Substitutions in an antibody against an HMA domain protein

The target was an HMA domain-containing protein from Campylobacterales, possibly a single domain of it. Its binding site combined helices bearing acidic side chains with loops bearing lysines.

Target sequence: MKKVLLSLAALVAVAGADQLVKLNVSGMTCPACVKNVKESLSEVKGVKESSVYLKEGRAEVKAAEGTKPEAMCDAIKQAGYGCKVVK

Starting antibody Fv: VH: QVQLVQSGAEVKKPGASVKVSCKASGYTFTDYDMNWMRQAPGQGLEWMGWIDTYDGSTTYADKFQGRVTFTLDTSISTAYMELSRLRSDDTAVYYCARSGYDGGTRPSYFNIWGQGTLVTVSS VL: DVVMTQSPLSLPVTLGQPASISCRSSQSLLASNGRNRLHWYLQKPGQSPQLLIYLASNRKSGVPDRFSGSGSGTDFTLKISRVEAEDVGVYYCMQSLQSPFTFGQGTKLEIK

Predicted structure:
């Protein structure tokens, strides 16, 4: 009887789904600023990819589940820019 | 500004233990893992392992397994490295270093280093 | 363990001239995400190491653009286009693809 296999099959594989985090980034005035912001984000634990939009003053960050959005803004602030997490 | 400040130099006898502290400032301590390296006088660098500053889990290089212990006090943003059963060839400068990453949660490179702590083991 | 071999181990250079340091690993450092887990550090006299280049070719913020890293797989190179007096020190490559993380022996750069 395969009752044990059914209980194993009931274990939902909670794969750590990547999250998309949206940030408002102030103080980016040139293309070199985009590079600096992307670099700062790449050093954050769990950040996988980022897209930085100079004209819109925003960034979109793909990160591992459990990565704190606040750590992303902290890194951006350490680079000399303003940052707020978008809800 | 981001920095790591280590405890002062130590002189120990063979068979003793040493505990080196590494205090972080200028960032959220639990957001980045801590690595430990050492450098014997006039020699190159040797990685000893790392500690996850959020959950306290450790990875030790096999060479140090059973002699080294990494611990944390997150209330004061401080990491510790303790090395036991010291030998003369454990004489080295010991460094802590904050991790950088490459699209994951496993350390990849070391972007901030402490100033180093000389540990001298002599009889 | 992944063995990291640097050459040369001693590098006397005339001020203003280029310098090149080779790092070879005993196995490929290319990670599944397409990036090489190979990094370069400089240890200036009396100082702790500092990151220069990460992931083979990325300059750390604040590192002068006369430094460049290249290579893939098992062969990597650090180049300095014009050596300056503040470049004196020991250069280390490091791999972080496999535990334990391992360093090259170091290359001591001196002004001759």

Residues are numbered sequentially along each chain, not by an antibody convention. All structures and binding outcomes here were computed predictions, and none was measured.

In the starting design, heavy-chain D33 and D52 formed salt bridges with target K45, while heavy-chain D31 paired with target K68. Each trial altered the best design so far, called the incumbent, and was compared with it.

Trial 1. Heavy-chain T105G removed a CDR-H3 side chain that rested against target K45. It was predicted to weaken binding sharply. No reliable bound arrangement emerged, but glycine probably both gave up the packing and made the loop more flexible.

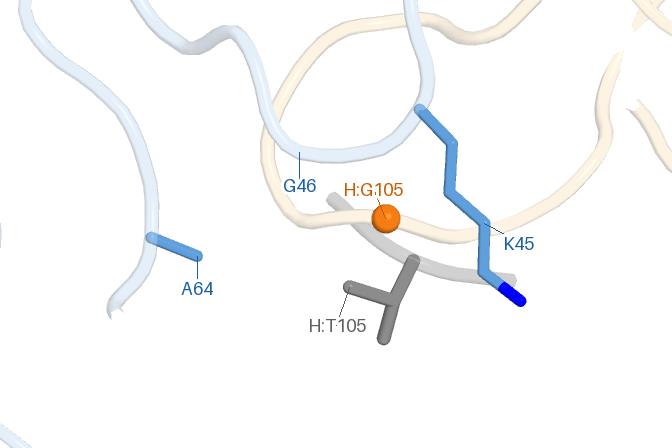
Heavy-chain T105G is shown with the old side chain in gray, the new residue in orange and target K45, G46 and A64 in blue. Only one of the repeated predictions is pictured each time, with dashes for its possible hydrogen bonds; a bond that most other predictions lack is treated as absent in the text.

Trial 2. Heavy-chain Y101F took the hydroxyl off a CDR-H3 tyrosine that also lay against target K45. Predicted binding weakened greatly, and the complex could not be modelled with confidence. Phenylalanine keeps the aromatic ring, so the packing contact alone did not explain the loss.

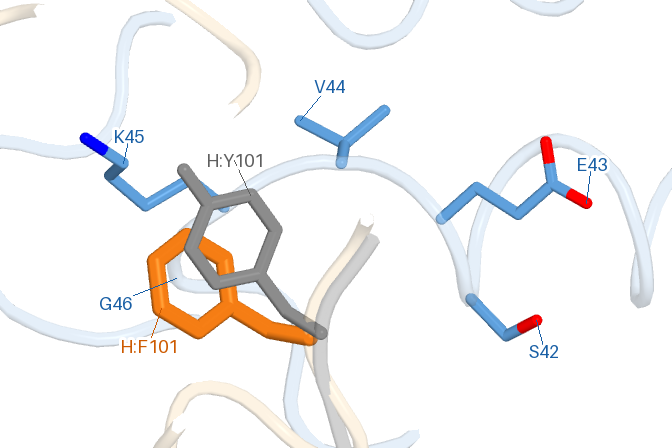
Heavy-chain Y101F is shown with target S42 through G46.

Trial 3. Light-chain Y54K replaced a framework tyrosine that only grazed target E39. The substitution was predicted to strengthen binding and was carried forward. The lysine formed salt bridges with target E39 and E43, suggesting that a flexible, positive side chain suited this acidic helical patch better than a neutral ring.

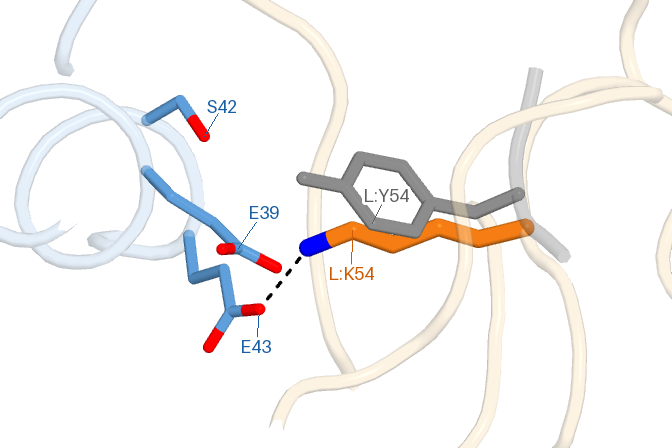
Light-chain Y54K is shown with target E39, S42 and E43.

Trial 4. Light-chain K54E reversed the charge that paired with target E39 and E43. This was predicted to weaken binding severely, and the lysine stayed. The variant had no dependable pose, although repulsion from the target glutamates was a likely cause.

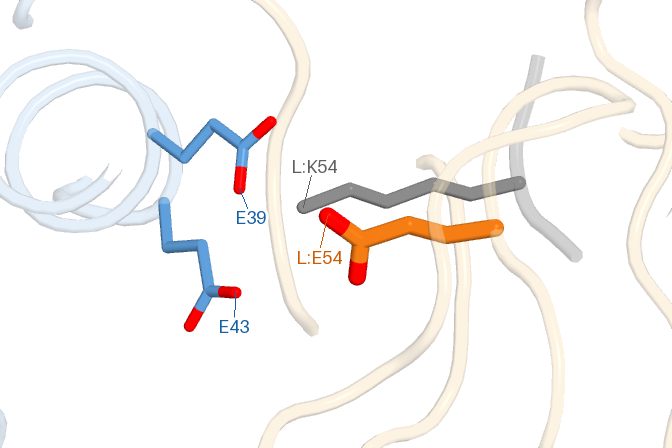
Light-chain K54E appears with target E39 and E43.

Trial 5. Heavy-chain G100W put tryptophan in place of a CDR-H3 glycine that lightly brushed target E43. Modelled binding became much weaker, and the antibody's placement was uncertain. There may have been no room for the large ring, or the loop may have needed a backbone shape that glycine adopts easily.

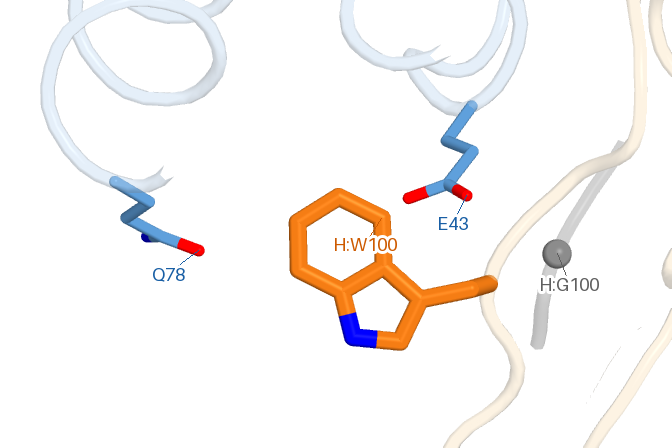
Heavy-chain G100W is shown with target E43 and Q78.

Trial 6. Heavy-chain Y101F, now in the incumbent carrying light-chain K54, altered the tyrosine lying against target K45. It was again predicted to weaken binding greatly, with no trustworthy pose. The light-chain salt bridges apparently could not make up for whatever the hydroxyl provided.

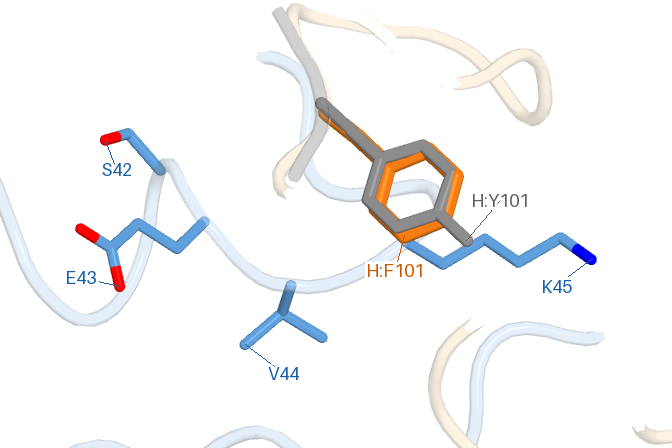
Heavy-chain Y101F appears with target S42 through K45.

Trial 7. Heavy-chain Y101R exchanged the same ring beside target K45 for a long, positive side chain. A large weakening of binding was predicted, and the new contacts could not be established. Arginine might have repelled the lysine, but neutral phenylalanine had also fared badly, which suggested a more specific need for tyrosine.

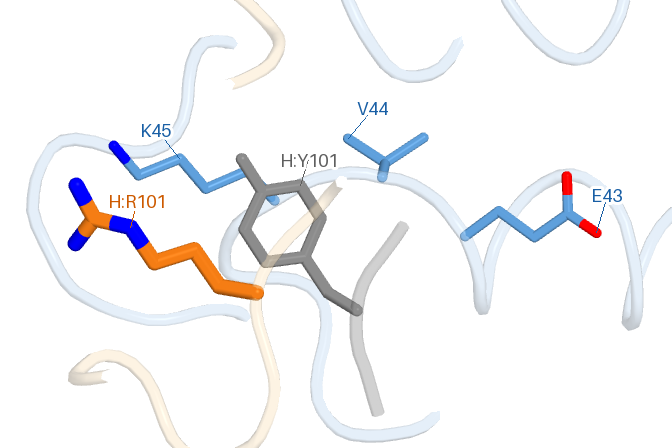
The heavy-chain Y101R variant is laid onto the earlier design's pose, with target E43, V44 and K45.

Trial 8. Heavy-chain D33Y replaced a CDR-H1 aspartate that both pressed against target K45 and formed a salt bridge with it. Predicted binding weakened sharply. No convincing complex was obtained, plausibly because tyrosine removed the complementary charge while crowding the lysine.

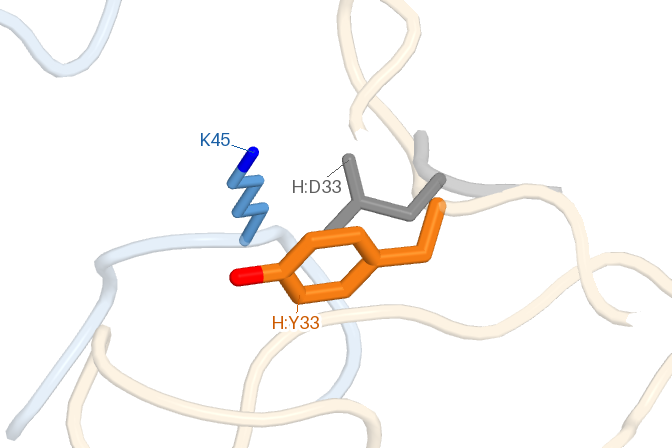
The heavy-chain D33Y variant is laid onto the earlier design's pose, with target K45.

Trial 9. Heavy-chain Y54D changed a CDR-H2 tyrosine that had no consistent contact with the target. It was predicted to strengthen binding, and the variant became the incumbent. The aspartate formed a salt bridge with target K68, so the gain probably came from giving an unused position a charge that matched its neighbour across the interface.

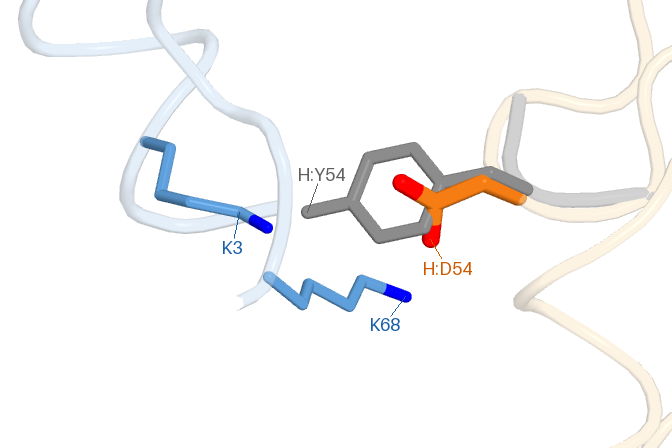
Heavy-chain Y54D is shown with target K3 and K68.

Trial 10. Heavy-chain D33E lengthened the acidic side chain that packed and paired with target K45. This was predicted to weaken binding greatly. Glutamate kept the salt bridge but not the packing. Elsewhere, heavy-chain D54 lost its bridge to target K68, while heavy-chain N111 gained a hydrogen bond to target E43. The extra methylene may have shifted the interface, implying that length mattered as well as charge.

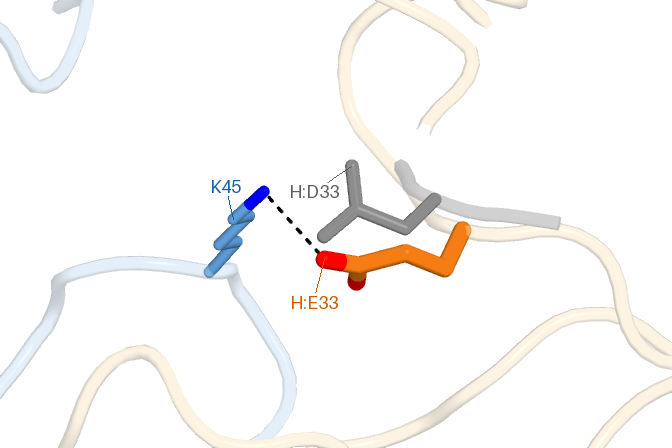
Heavy-chain D33E appears with target K45.

Trial 11. Heavy-chain Y32I put a branched aliphatic residue in place of a CDR-H1 ring that leaned on target V44. Computed binding weakened substantially. Isoleucine found no stable target contact, and light-chain K54 lost its salt bridge to target E39. The tyrosine may therefore have helped to seat the antibody as a whole.

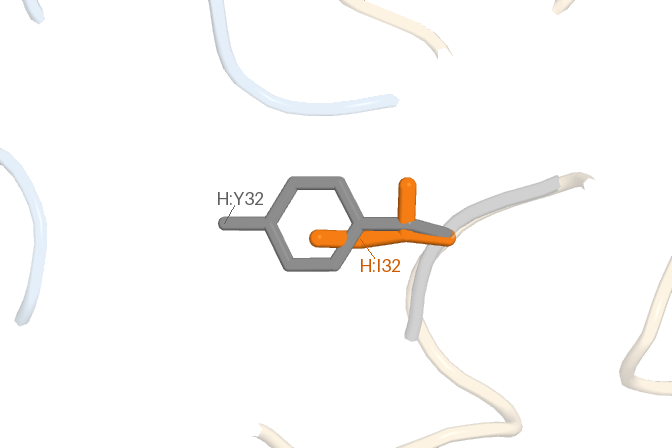
Heavy-chain Y32I is shown with the old binder laid onto the new pose and no target residue close enough to draw.

Trial 12. Light-chain K54Y exchanged the lysine bridging target E39 and E43 for the starting tyrosine. It was predicted to weaken binding, so the incumbent stood. Tyrosine made no lasting target contact. The predicted order here, positive above neutral above negative, supported an electrostatic explanation.

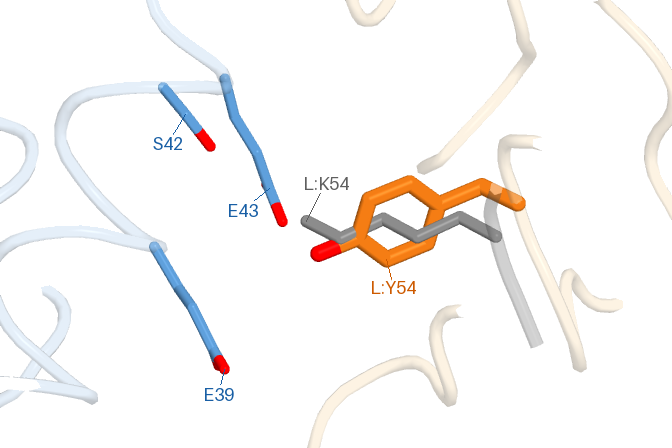
Light-chain K54Y is shown with target E39, S42 and E43.

Trial 13. Heavy-chain D31F replaced a CDR-H1 aspartate that formed a salt bridge with target K68, touched A71 and sat near the like charge of D74. The substitution was predicted to strengthen binding greatly and joined the incumbent. Phenylalanine lay across target K68, E70, A71 and D74. Heavy-chain V2 and Y27 gained packing against target Q78, and heavy-chain T28 gained a backbone hydrogen bond to target D74, although heavy-chain Y32 and D33 lost their packing against target V44 and K45, respectively. Relieving the repulsion and covering the helix with a ring probably let CDR-H1 settle closer, while heavy-chain D54 still supplied a partner for target K68.

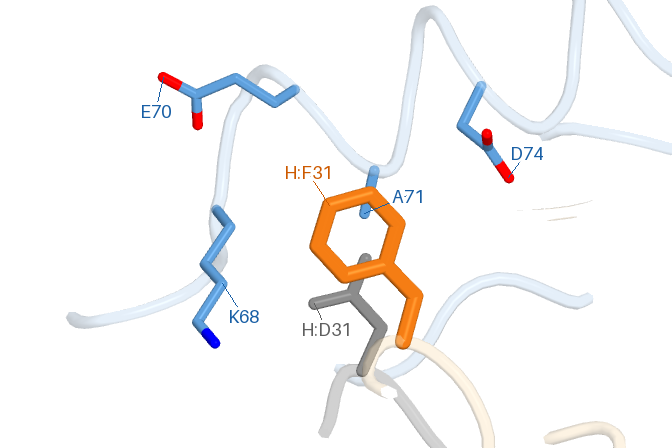
Heavy-chain D31F is shown with target K68, E70, A71 and D74.

Trial 14. Heavy-chain Y27L swapped the CDR-H1 ring resting on target Q78 for leucine. Binding was predicted to weaken considerably. Leucine held no steady contact, heavy-chain V2 and Y32 lost their packing and hydrogen bond, respectively, with target Q78, and heavy-chain T28 lost its backbone bond to target D74. The tyrosine seemed to brace this whole edge of the interface.

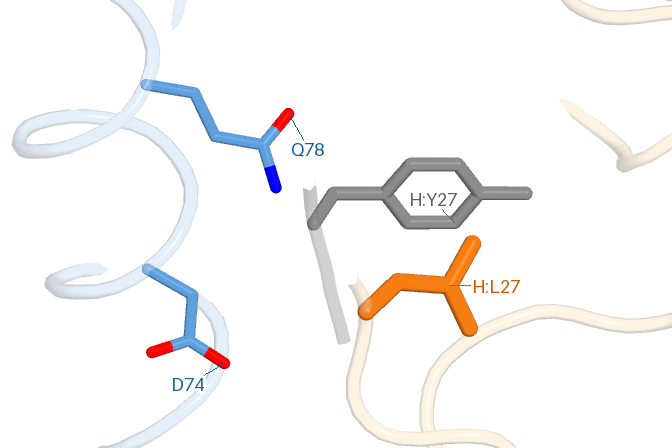
Heavy-chain Y27L appears with target D74 and Q78.

Trial 15. Heavy-chain F31R put a positive side chain where the ring covered target K68, E70, A71 and D74. It was predicted to weaken binding sharply. Arginine packed against target E70 and A71 and formed a salt bridge with D74, but heavy-chain Y27 and Y32 lost their contacts with target Q78, and heavy-chain T28 its backbone bond to target D74. Since phenylalanine outranked both charged residues, shape and packing probably counted for more here than a salt bridge.

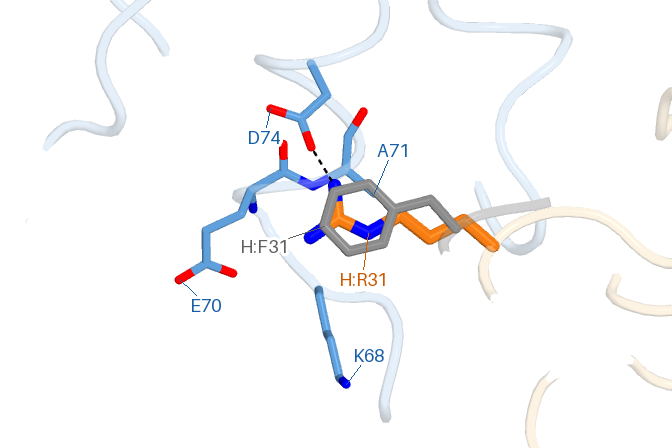
Heavy-chain F31R is shown with target K68, E70, A71 and D74.

Trial 16. Heavy-chain R98H shortened a CDR-H3 residue that hydrogen-bonded to target Q78. Predicted binding became far weaker. Histidine did not consistently reach the target, heavy-chain V2 and Y27 no longer packed against target Q78, and heavy-chain T28 lost its backbone bond to target D74, though heavy-chain D33 regained packing against target K45. Arginine's reach likely helped to hold the cluster around target Q78 together.

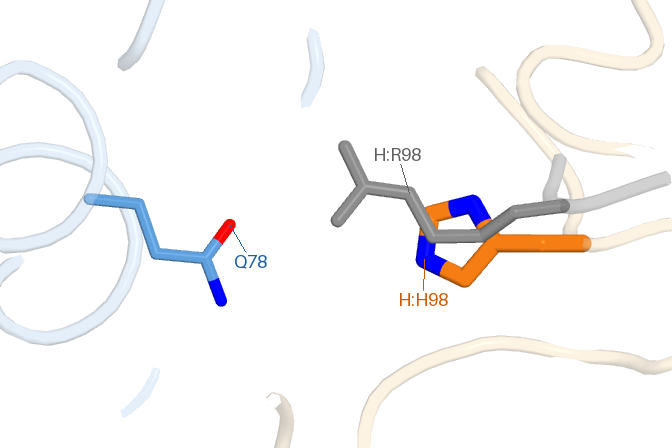
Heavy-chain R98H appears with target Q78.

Trial 17. Heavy-chain G104S added a small side chain to a CDR-H3 residue whose backbone hydrogen-bonded to that of target G46. Predicted binding was essentially unchanged, and the incumbent kept glycine. Serine preserved the bond, presumably because it needed only main-chain atoms. New packing of heavy-chain Y101 against target E43 may have offset a lost backbone bond between heavy-chain G103 and target V47.

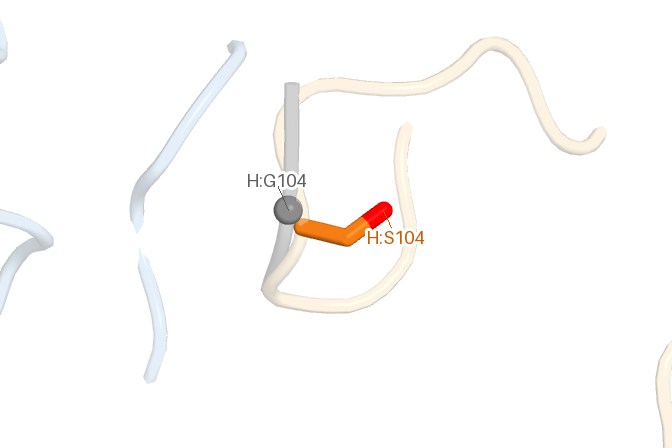
Heavy-chain G104S is shown with no target residue near enough to draw.

The best design overall came from trial 13 and combined heavy-chain D31F+Y54D with light-chain Y54K. Its interface was modelled with confidence, and it was predicted to bind far more strongly than the start.

Final antibody Fv: VH: QVQLVQSGAEVKKPGASVKVSCKASGYTFTFYDMNWMRQAPGQGLEWMGWIDTDDGSTTYADKFQGRVTFTLDTSISTAYMELSRLRSDDTAVYYCARSGYDGGTRPSYFNIWGQGTLVTVSS VL: DVVMTQSPLSLPVTLGQPASISCRSSQSLLASNGRNRLHWYLQKPGQSPQLLIKLASNRKSGVPDRFSGSGSGTDFTLKISRVEAEDVGVYYCMQSLQSPFTFGQGTKLEIK

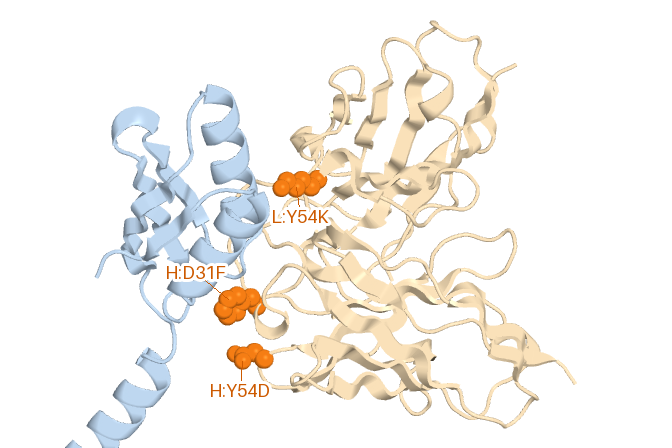
The whole final complex is shown with the target in pale blue, the antibody in pale orange and the side chains that differ from the start as orange spheres.

Against this target, the predictions favored matched charges: short acidic side chains at heavy-chain 33 and 52 for target K45, aspartate at heavy-chain 54 for target K68, and lysine at light-chain 54 for target E39 and E43. On the helical surface from target E70 to Q78, they favored an aromatic ring at heavy-chain 31, supported by heavy-chain Y27, Y32 and R98. Along target E43 to V47, they favored keeping heavy-chain G100 small, heavy-chain Y101 and T105 packed against target K45, and the CDR-H3 backbone paired with the target loop, with serine tolerated at heavy-chain 104. They argued against placing acidic residues opposite the target's acidic patches, enlarging heavy-chain 33 or 100, trimming the supporting side chains, or trading the ring at heavy-chain 31 for a salt bridge.